# Editing a minibinder against an HPr family phosphocarrier protein

How can a small helical protein grip a surface that is part oily and part charged? The site on this target, an HPr family phosphocarrier protein from Pseudomonadota, sets methionines, leucine, isoleucine and alanines alongside serines and arginines. Covering nonpolar groups frees water, but covering polar ones carries a cost unless they find new partners.

Target sequence: MDTLKYLRTTSIVNRRGLHARAAAKLASLASGFKVCITVSANGVSAPANSIMSLMLLAAGPGDVIQFEGKGAEAERVIPLLVALVESGFEEDHEGVNRHGCEYH

Starting binder, 76 residues: SNIAEELLEFIDEVIEDNPDALKNPKFRLFARQLKEYLEEVRAASGGGGDYSEETERILRILYREFRDFVEDLKNQ

Co-folded model of the target and the binder:
């Protein structure tokens, strides 16, 4: 029996909230780990690995979002998901191109 | 081809062919948010369908997820 539940709460900070591109980034990060993470907002829950389900949370700026999972993998991945949310899904930075992967 | 335009047309066709779909709150929310995203992406490309590689990937995933959702509704 695994009693190690890991739960973290944060808030949406980017103007467009958990829209399709943001949801895709979150789902991609979560899918890199073999763990089931539940994301909750506005009284609705979704698996972290589904873009559609994340969009259905309707999480906008200022909304509280919660990550929950069990086991050591959840403890490793949830802080990364929180950091992604708190970075504004890396999209509110004023055009700073510090990586070679962003194109115009 | 313009995948965002194709998906917009598909959403409209689903609603036209299956008016009971609008009674499903998940369908209403997903379709509305999806249309908003698709219109934003289309406007950013100038309507030409030249999307970034990341945007193309997201659009293909969303297209598949929407189609699967509609098929689940039809099997109820």

The binder meets the site with its third and fourth helices. Each step edits the parent sequence, meaning the best design so far, and is compared with it. All structures here are predicted, and every verdict on binding is computed from them rather than measured.

## Step 1: Q33->L

Can you tell me whether Q33->L improves or worsens predicted binding? It improves it.

In helix 3, Q33 lies against target M55 and hydrogen bonds to its backbone. Leucine keeps the contact without the bond, while binder I58 loses touch with target R21. A nonpolar neighbour for the methionine is probably worth more than that hydrogen bond. L33 joins the parent sequence.

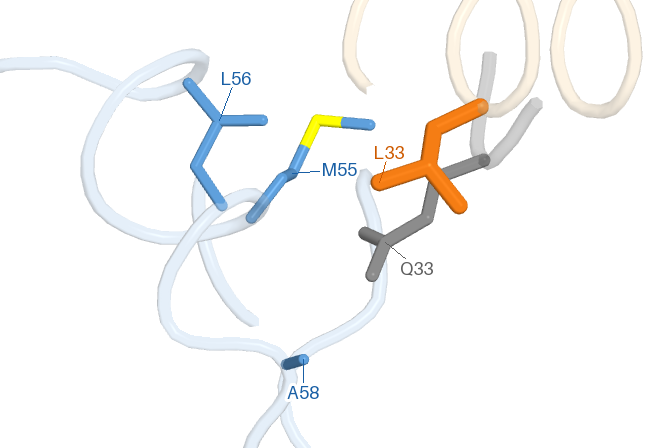
Q33->L near target M55, L56 and A58, with the old side chain gray, the new one orange and target residues blue. Here and below, any dashes link polar atoms that lie close in one sampled model; only those that persist from model to model count as bonds in the text.

## Step 2: L29->Y

Is L29->Y expected to increase affinity for the target? No, a large decrease is expected.

L29, in helix 3, rests on target L56. Tyrosine keeps that contact and reaches target A58, but binder K26 loses its hold on L56. The ring may be too bulky for this spot, despite its longer reach. L29 stays.

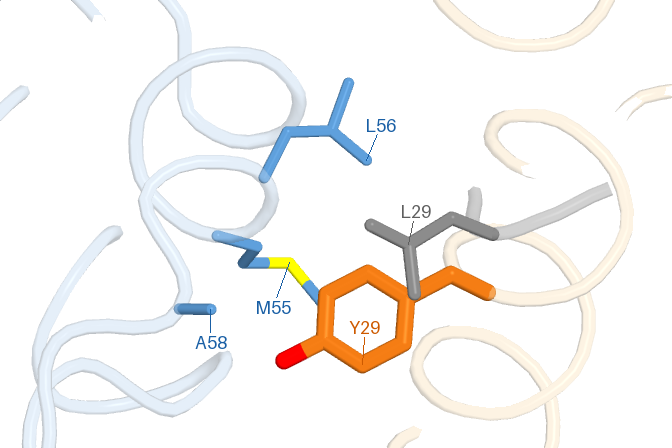
L29->Y beside target M55, L56 and A58.

## Step 3: L38->I

Does the binder bind better with L38->I? No, it is predicted to bind about the same.

Neither side chain at this helix 3 position makes a lasting contact with the target. Exchanging nonpolar isomers away from the interface plausibly changes little, and L38 is retained.

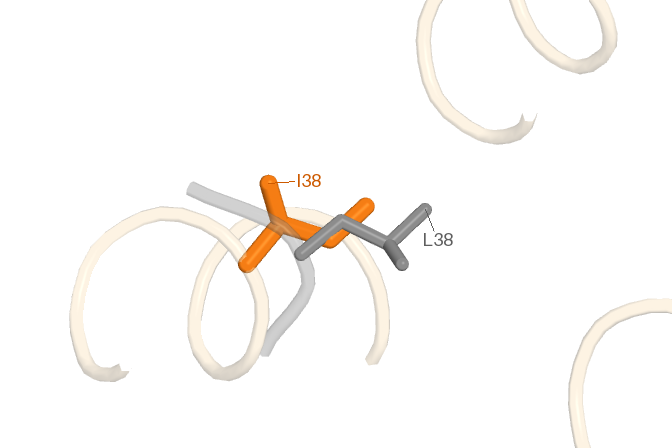
L38->I, with no target residue near enough to draw.

## Step 4: K26->I

Can you tell me which way K26->I moves predicted binding? It worsens it greatly.

In the parent sequence, K26 of helix 3 leans on target L56. With isoleucine, the complex cannot be placed reliably, so there are no new contacts to interpret. Lysine may suit this spot because its flexible stem can cover a leucine while its charge stays in water. K26 stays.

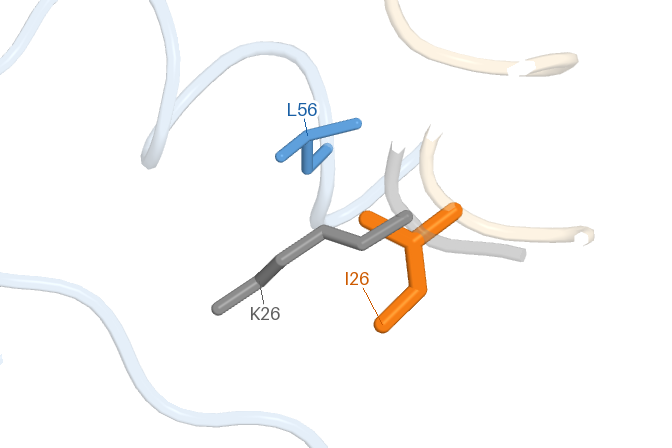
K26->I next to target L56.

## Step 5: E65->Q

Is E65->Q expected to raise affinity? No, little change is expected.

From helix 4, E65 touches target S50, I51 and M52 and hydrogen bonds to the backbone of the latter two. Glutamine keeps only the contact and backbone bond with M52. This suggests that a similarly shaped polar group can serve without the negative charge. The parent sequence keeps E65.

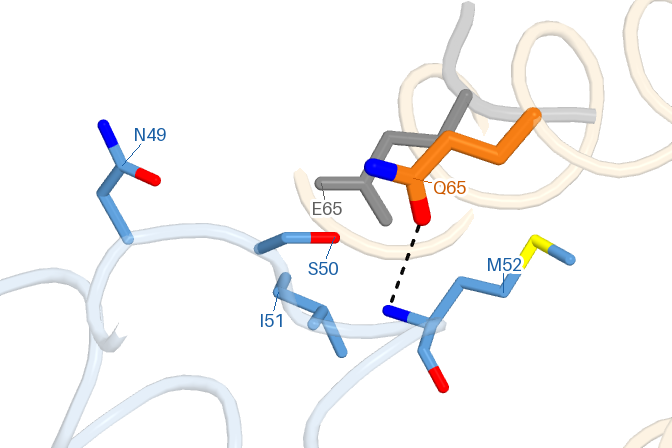
E65->Q among target N49, S50, I51 and M52.

## Step 6: K26->W + F30->V + E65->Y

Does the model favor binding with K26->W + F30->V + E65->Y? No, predicted binding is far worse.

The parent sequence sets K26 against target L56, F30 against target M52, and E65 against the target's S50 to M52 stretch. The variant has no dependable binding arrangement. It shrinks one nonpolar side chain and replaces two charged ones with large rings, so the blame cannot be assigned. None of the edits is kept.

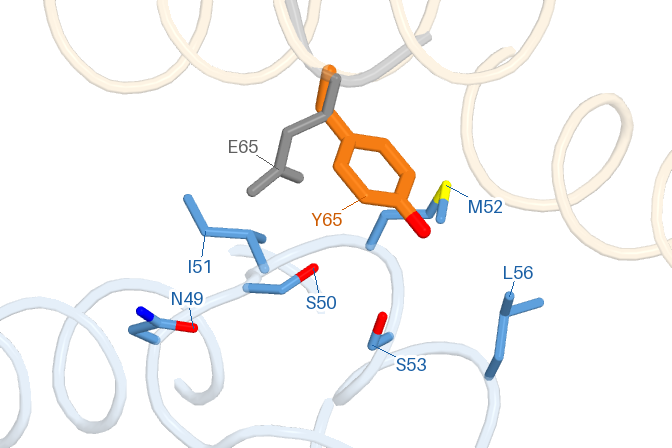
E65->Y near target S50, I51 and M52, with the variant laid onto the earlier design's pose.

## Step 7: F30->Y

Can you tell me whether F30->Y helps or harms predicted binding? It harms it greatly.

F30, in helix 3, covers target M52. Tyrosine touches both M52 and target L56, while binder L33 gains L56 and binder I58 regains target R21. The added contacts do not explain the decline. One possibility is that the hydroxyl sheds water without finding a partner among these nonpolar side chains. F30 stays.

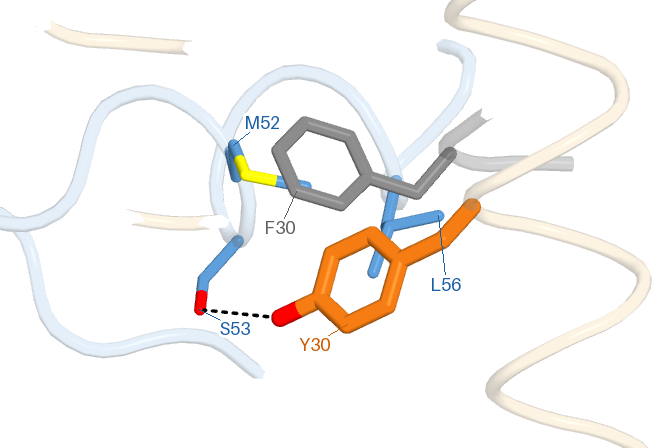
F30->Y beside target M52, S53 and L56.

## Step 8: K26->W + E54->Q + F69->R

Is an increase in affinity expected from K26->W + E54->Q + F69->R? No, a large decrease is expected.

Binder position 26 shifts its contact from target L56 to M52. In helix 4, Q54 gives up the salt bridge that E54 makes with target R21. R69 still touches M52, as F69 does, and binder L62 now reaches it too. Losing an ion pair and bringing charge to a methionine could both hurt, but this step cannot separate the three edits. All are dropped.

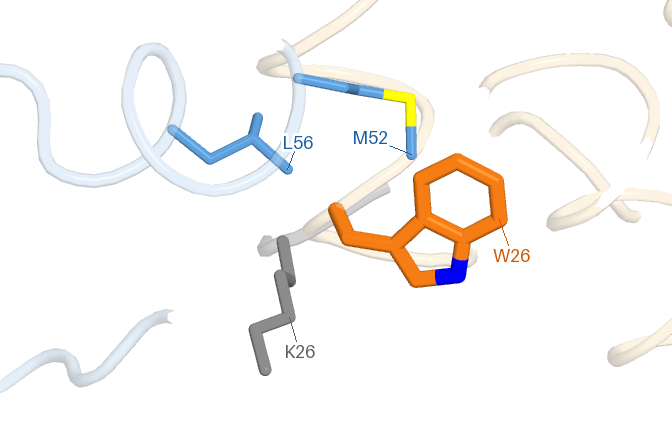
K26->W near target M52 and L56.

## Step 9: E54->F

Does the binder hold the target better with E54->F? No, the prediction is worse.

Phenylalanine trades the salt bridge to target R21 for contact with R21 and target K25. Both are positively charged, and a ring lying against them seems a poor substitute for a carboxylate. E54 stays.

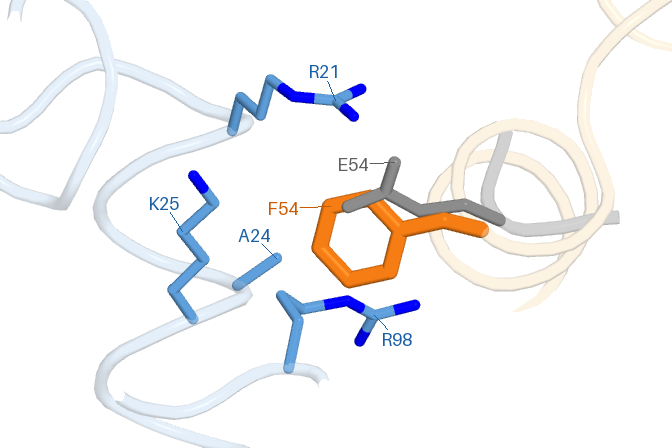
E54->F among target R21, A24, K25 and R98.

## Step 10: E54->Q

Can you tell me whether E54->Q alone improves or worsens modelled binding? It worsens it.

Glutamine is close to glutamate in size, yet it loses the bridge to target R21 and forms no persistent contact instead. Since both neutral replacements fall short, charge is the likely requirement. The decline is smaller than in step 8, suggesting that the other edits there add to the damage. E54 is retained.

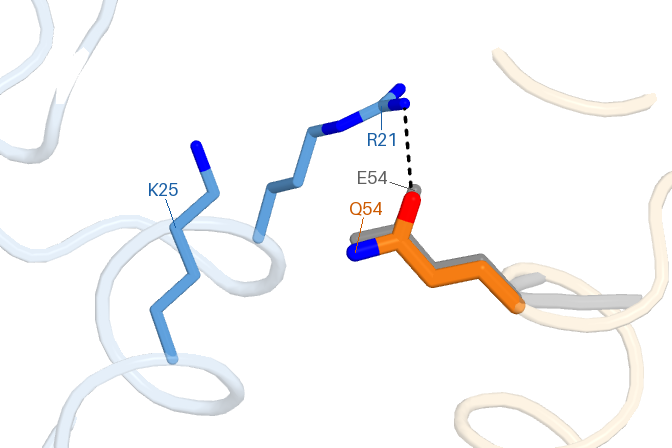
E54->Q near target R21 and K25.

## Step 11: R57->S + I58->F + F69->M

Is R57->S + I58->F + F69->M expected to increase affinity? No, a steep drop is expected.

All three positions lie in helix 4. In the parent sequence, R57 just grazes target S28, I58 sits against target A24, and F69 meets target M52. The variant yields no trustworthy placement. A ring at position 58 might crowd the alanine, but no single edit is shown to be the cause. The set is discarded.

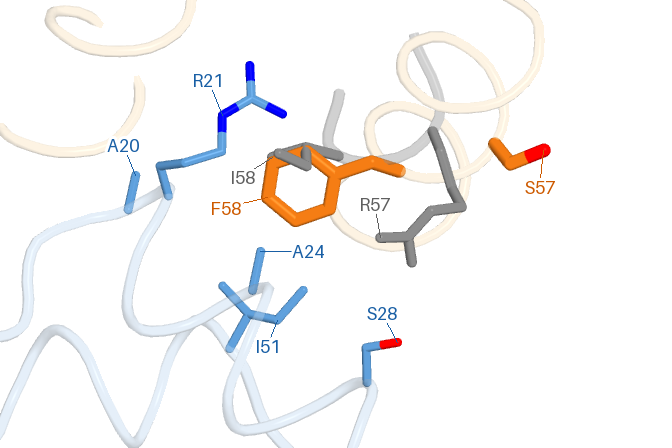
I58->F and R57->S near target R21, A24, S28 and I51.

## Step 12: F30->Y + L62->I + E65->I

Does the binder bind better with F30->Y + L62->I + E65->I? No, it is predicted to do far worse.

In the parent sequence, F30 meets target M52, L62 in helix 4 meets target I51, and E65 bonds to the backbone of both. How the variant sits is uncertain. Isoleucine's side chain cannot make those hydrogen bonds, but F30->Y is already very costly alone, so this says little about either isoleucine. Nothing is carried forward.

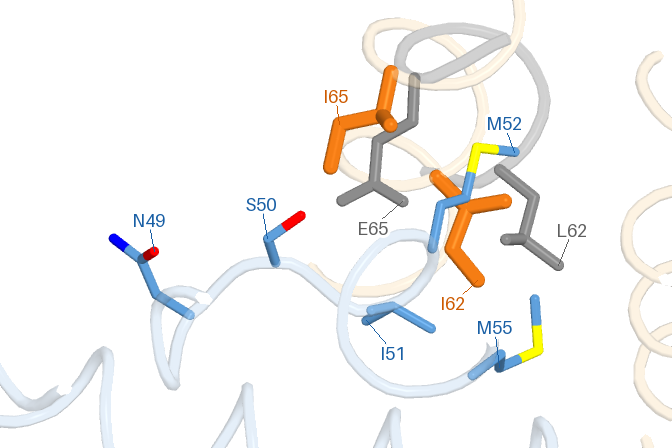
E65->I and L62->I near target S50, I51, M52 and M55.

## Step 13: Y37->F

Can you tell me what Y37->F does to predicted binding? It improves it.

Y37, in helix 3, lies over target A20. Phenylalanine keeps that contact and also touches target R21, while binder T55 gains a hydrogen bond to R21. Removing the hydroxyl probably lets the ring settle more comfortably against this small nonpolar patch. F37 joins the parent sequence.

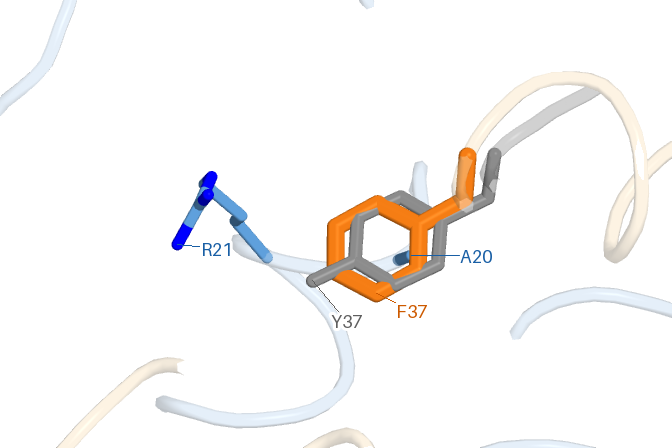
Y37->F beside target A20 and R21.

## Step 14: I11->V + V41->Q + S52->D

Is I11->V + V41->Q + S52->D expected to increase affinity? Yes, an increase is expected.

Position 11, in helix 1, stays clear of the target. In helix 3, V41 only brushes target R21, whereas Q41 hydrogen bonds to it. In a binder loop, S52 has no regular partner, whereas D52 forms a salt bridge with R21. Binder E54 and I58 now rest against R21 and F37 no longer does, while binder L62 gains target M52.

Surrounding the arginine with oxygen atoms is a plausible source of the gain, though no edit can be credited individually. All three enter the parent sequence.

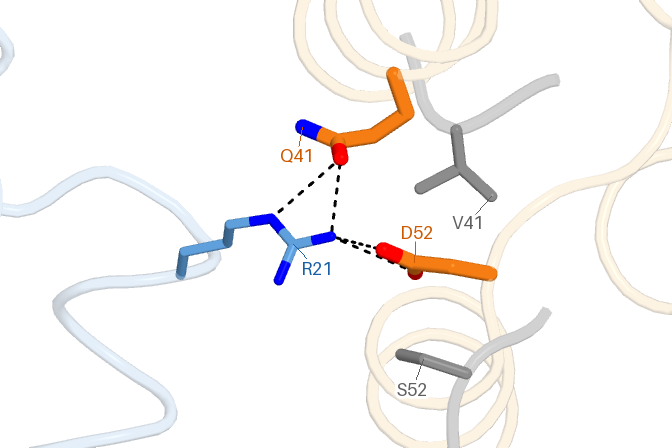
V41->Q and S52->D around target R21.

## Step 15: K23->Q

Does predicted binding get better with K23->Q? No, it stays about the same.

Position 23 is in helix 2, where neither lysine nor glutamine engages the target. Its charge appears to matter little, and K23 remains.

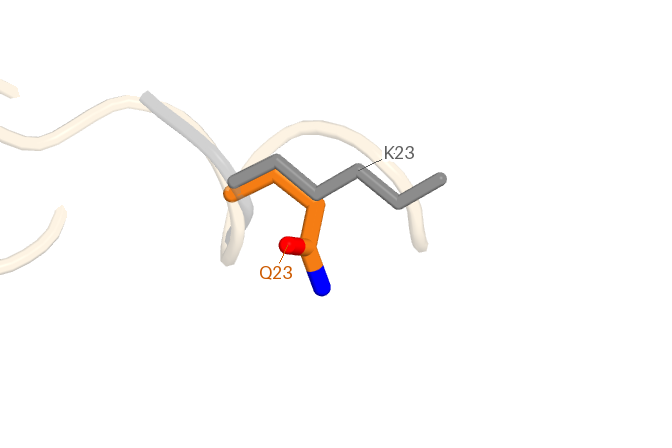
K23->Q, with no target residue within drawing range.

## Step 16: F37->Q

Can you tell me whether F37->Q strengthens or weakens predicted binding? It weakens it.

Glutamine replaces the ring's contact with target A20 by a hydrogen bond to that residue's backbone and a contact with target H19. Phenylalanine has now outperformed both tyrosine and glutamine, which suggests that this spot prefers nonpolar cover even when a hydrogen bond is available. F37 stays.

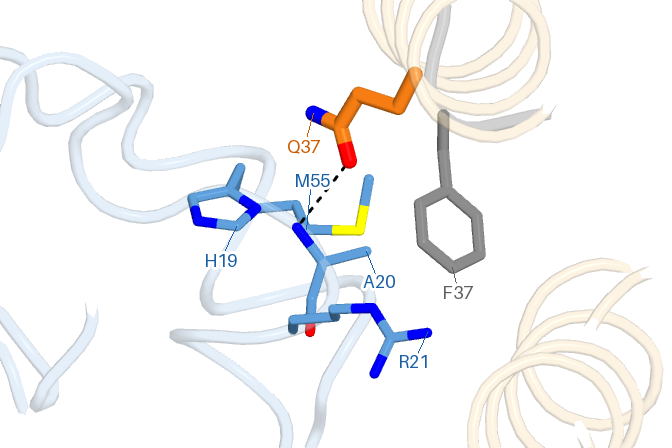
F37->Q near target H19, A20, R21 and M55.

## Step 17: F69->L

Is F69->L expected to raise affinity? No, a decrease is expected.

Both side chains touch target M52 from helix 4, so the contacts alone do not explain the loss. Methionine often interacts well with aromatic faces, which leucine lacks. The earlier arginine and methionine variants fit that reading, although each carries other edits. F69 is kept.

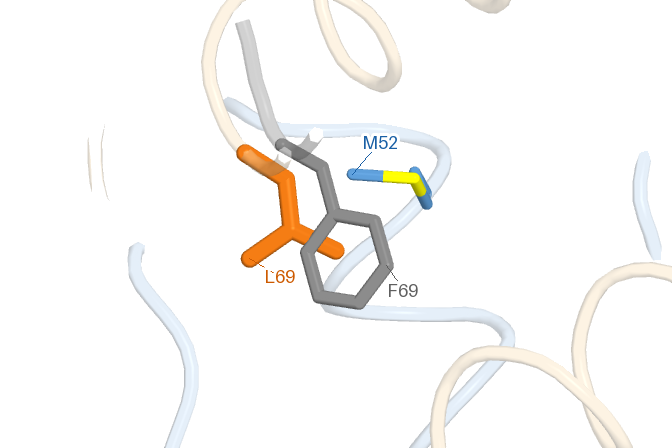
F69->L against target M52.

## Step 18: L29->F

Does the binder fare better with L29->F? No, its predicted binding is far worse.

Like tyrosine in step 2, phenylalanine keeps target L56 and adds target A58. It has no hydroxyl, so the shared problem is probably the size or shape of the ring. L29 stays.

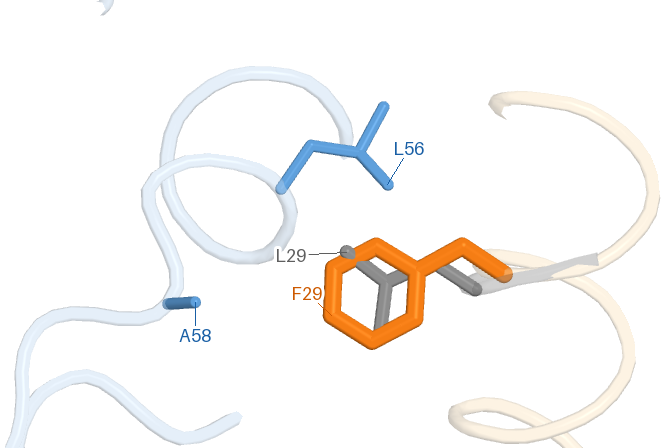
L29->F beside target L56 and A58.

## Step 19: Q41->A

Can you tell me whether Q41->A improves or worsens predicted binding? Neither, as it looks neutral.

Alanine only skims target R21, so the hydrogen bond disappears. Binder D52 also loses its salt bridge and binder E54 its contact with R21, while binder F37 regains the arginine. That may compensate, but the result cautions against treating the Q41 and D52 bonds as essential or crediting them with the gain in step 14. The parent sequence keeps Q41.

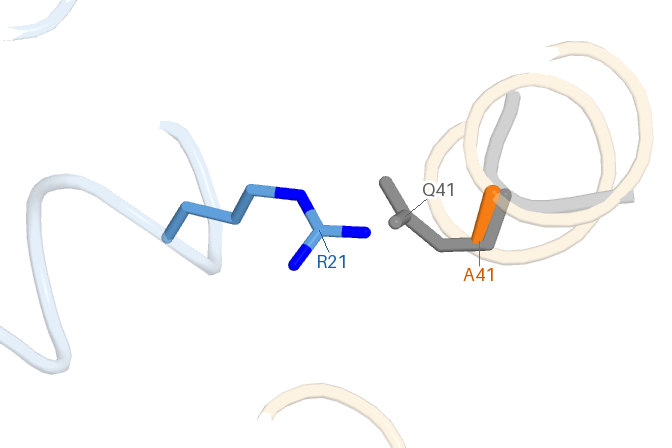
Q41->A next to target R21.

## The final design

The best design comes from step 14 and carries I11->V + Q33->L + Y37->F + V41->Q + S52->D. Its interface is modelled with confidence, and it is predicted to bind far better than the starting binder.

Final sequence: SNIAEELLEFVDEVIEDNPDALKNPKFRLFARLLKEFLEEQRAASGGGGDYDEETERILRILYREFRDFVEDLKNQ

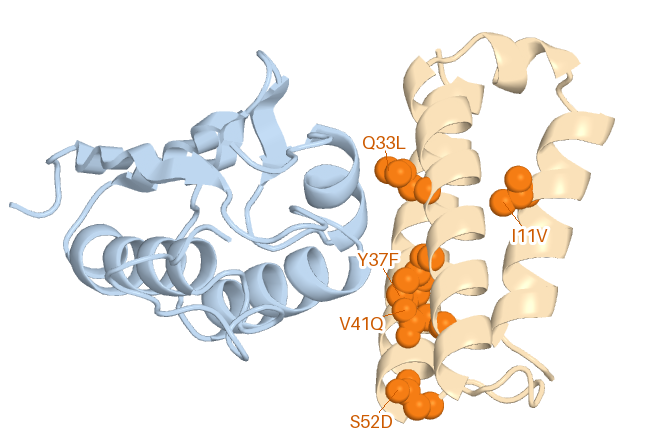
The whole final complex, with the target pale blue, the binder pale orange and side chains that differ from the start as orange spheres.

## What this target wants

The predictions favor closely fitted nonpolar cover for target I51, M52, M55 and L56. On the binder, that means phenylalanines at 30 and 69 against M52, leucine at 33 against M55, and L29 with the flexible K26 against L56. Binder F37 supplies a plain ring over target A20. Binder I58, I61, L62 and F66 complete the nonpolar face, though none is tested alone.

Around that face, the predictions favor an acid at binder position 54 near target R21. Binder Q41, D52 and T55 also bond to that arginine, although position 41 tolerates alanine. Binder E65 caps the target backbone at I51 and M52, with glutamine doing about as well, and the untested binder E40 pairs with target R16.

The models advise against rings at binder position 29, isoleucine at 26, a hydroxyl on the rings at 30 or 37, glutamine at 33 or 37, neutral replacements at 54 and leucine at 69. Additional contacts are no guarantee of better predicted binding, because each side chain must also suit the shape and polarity of the surface it covers.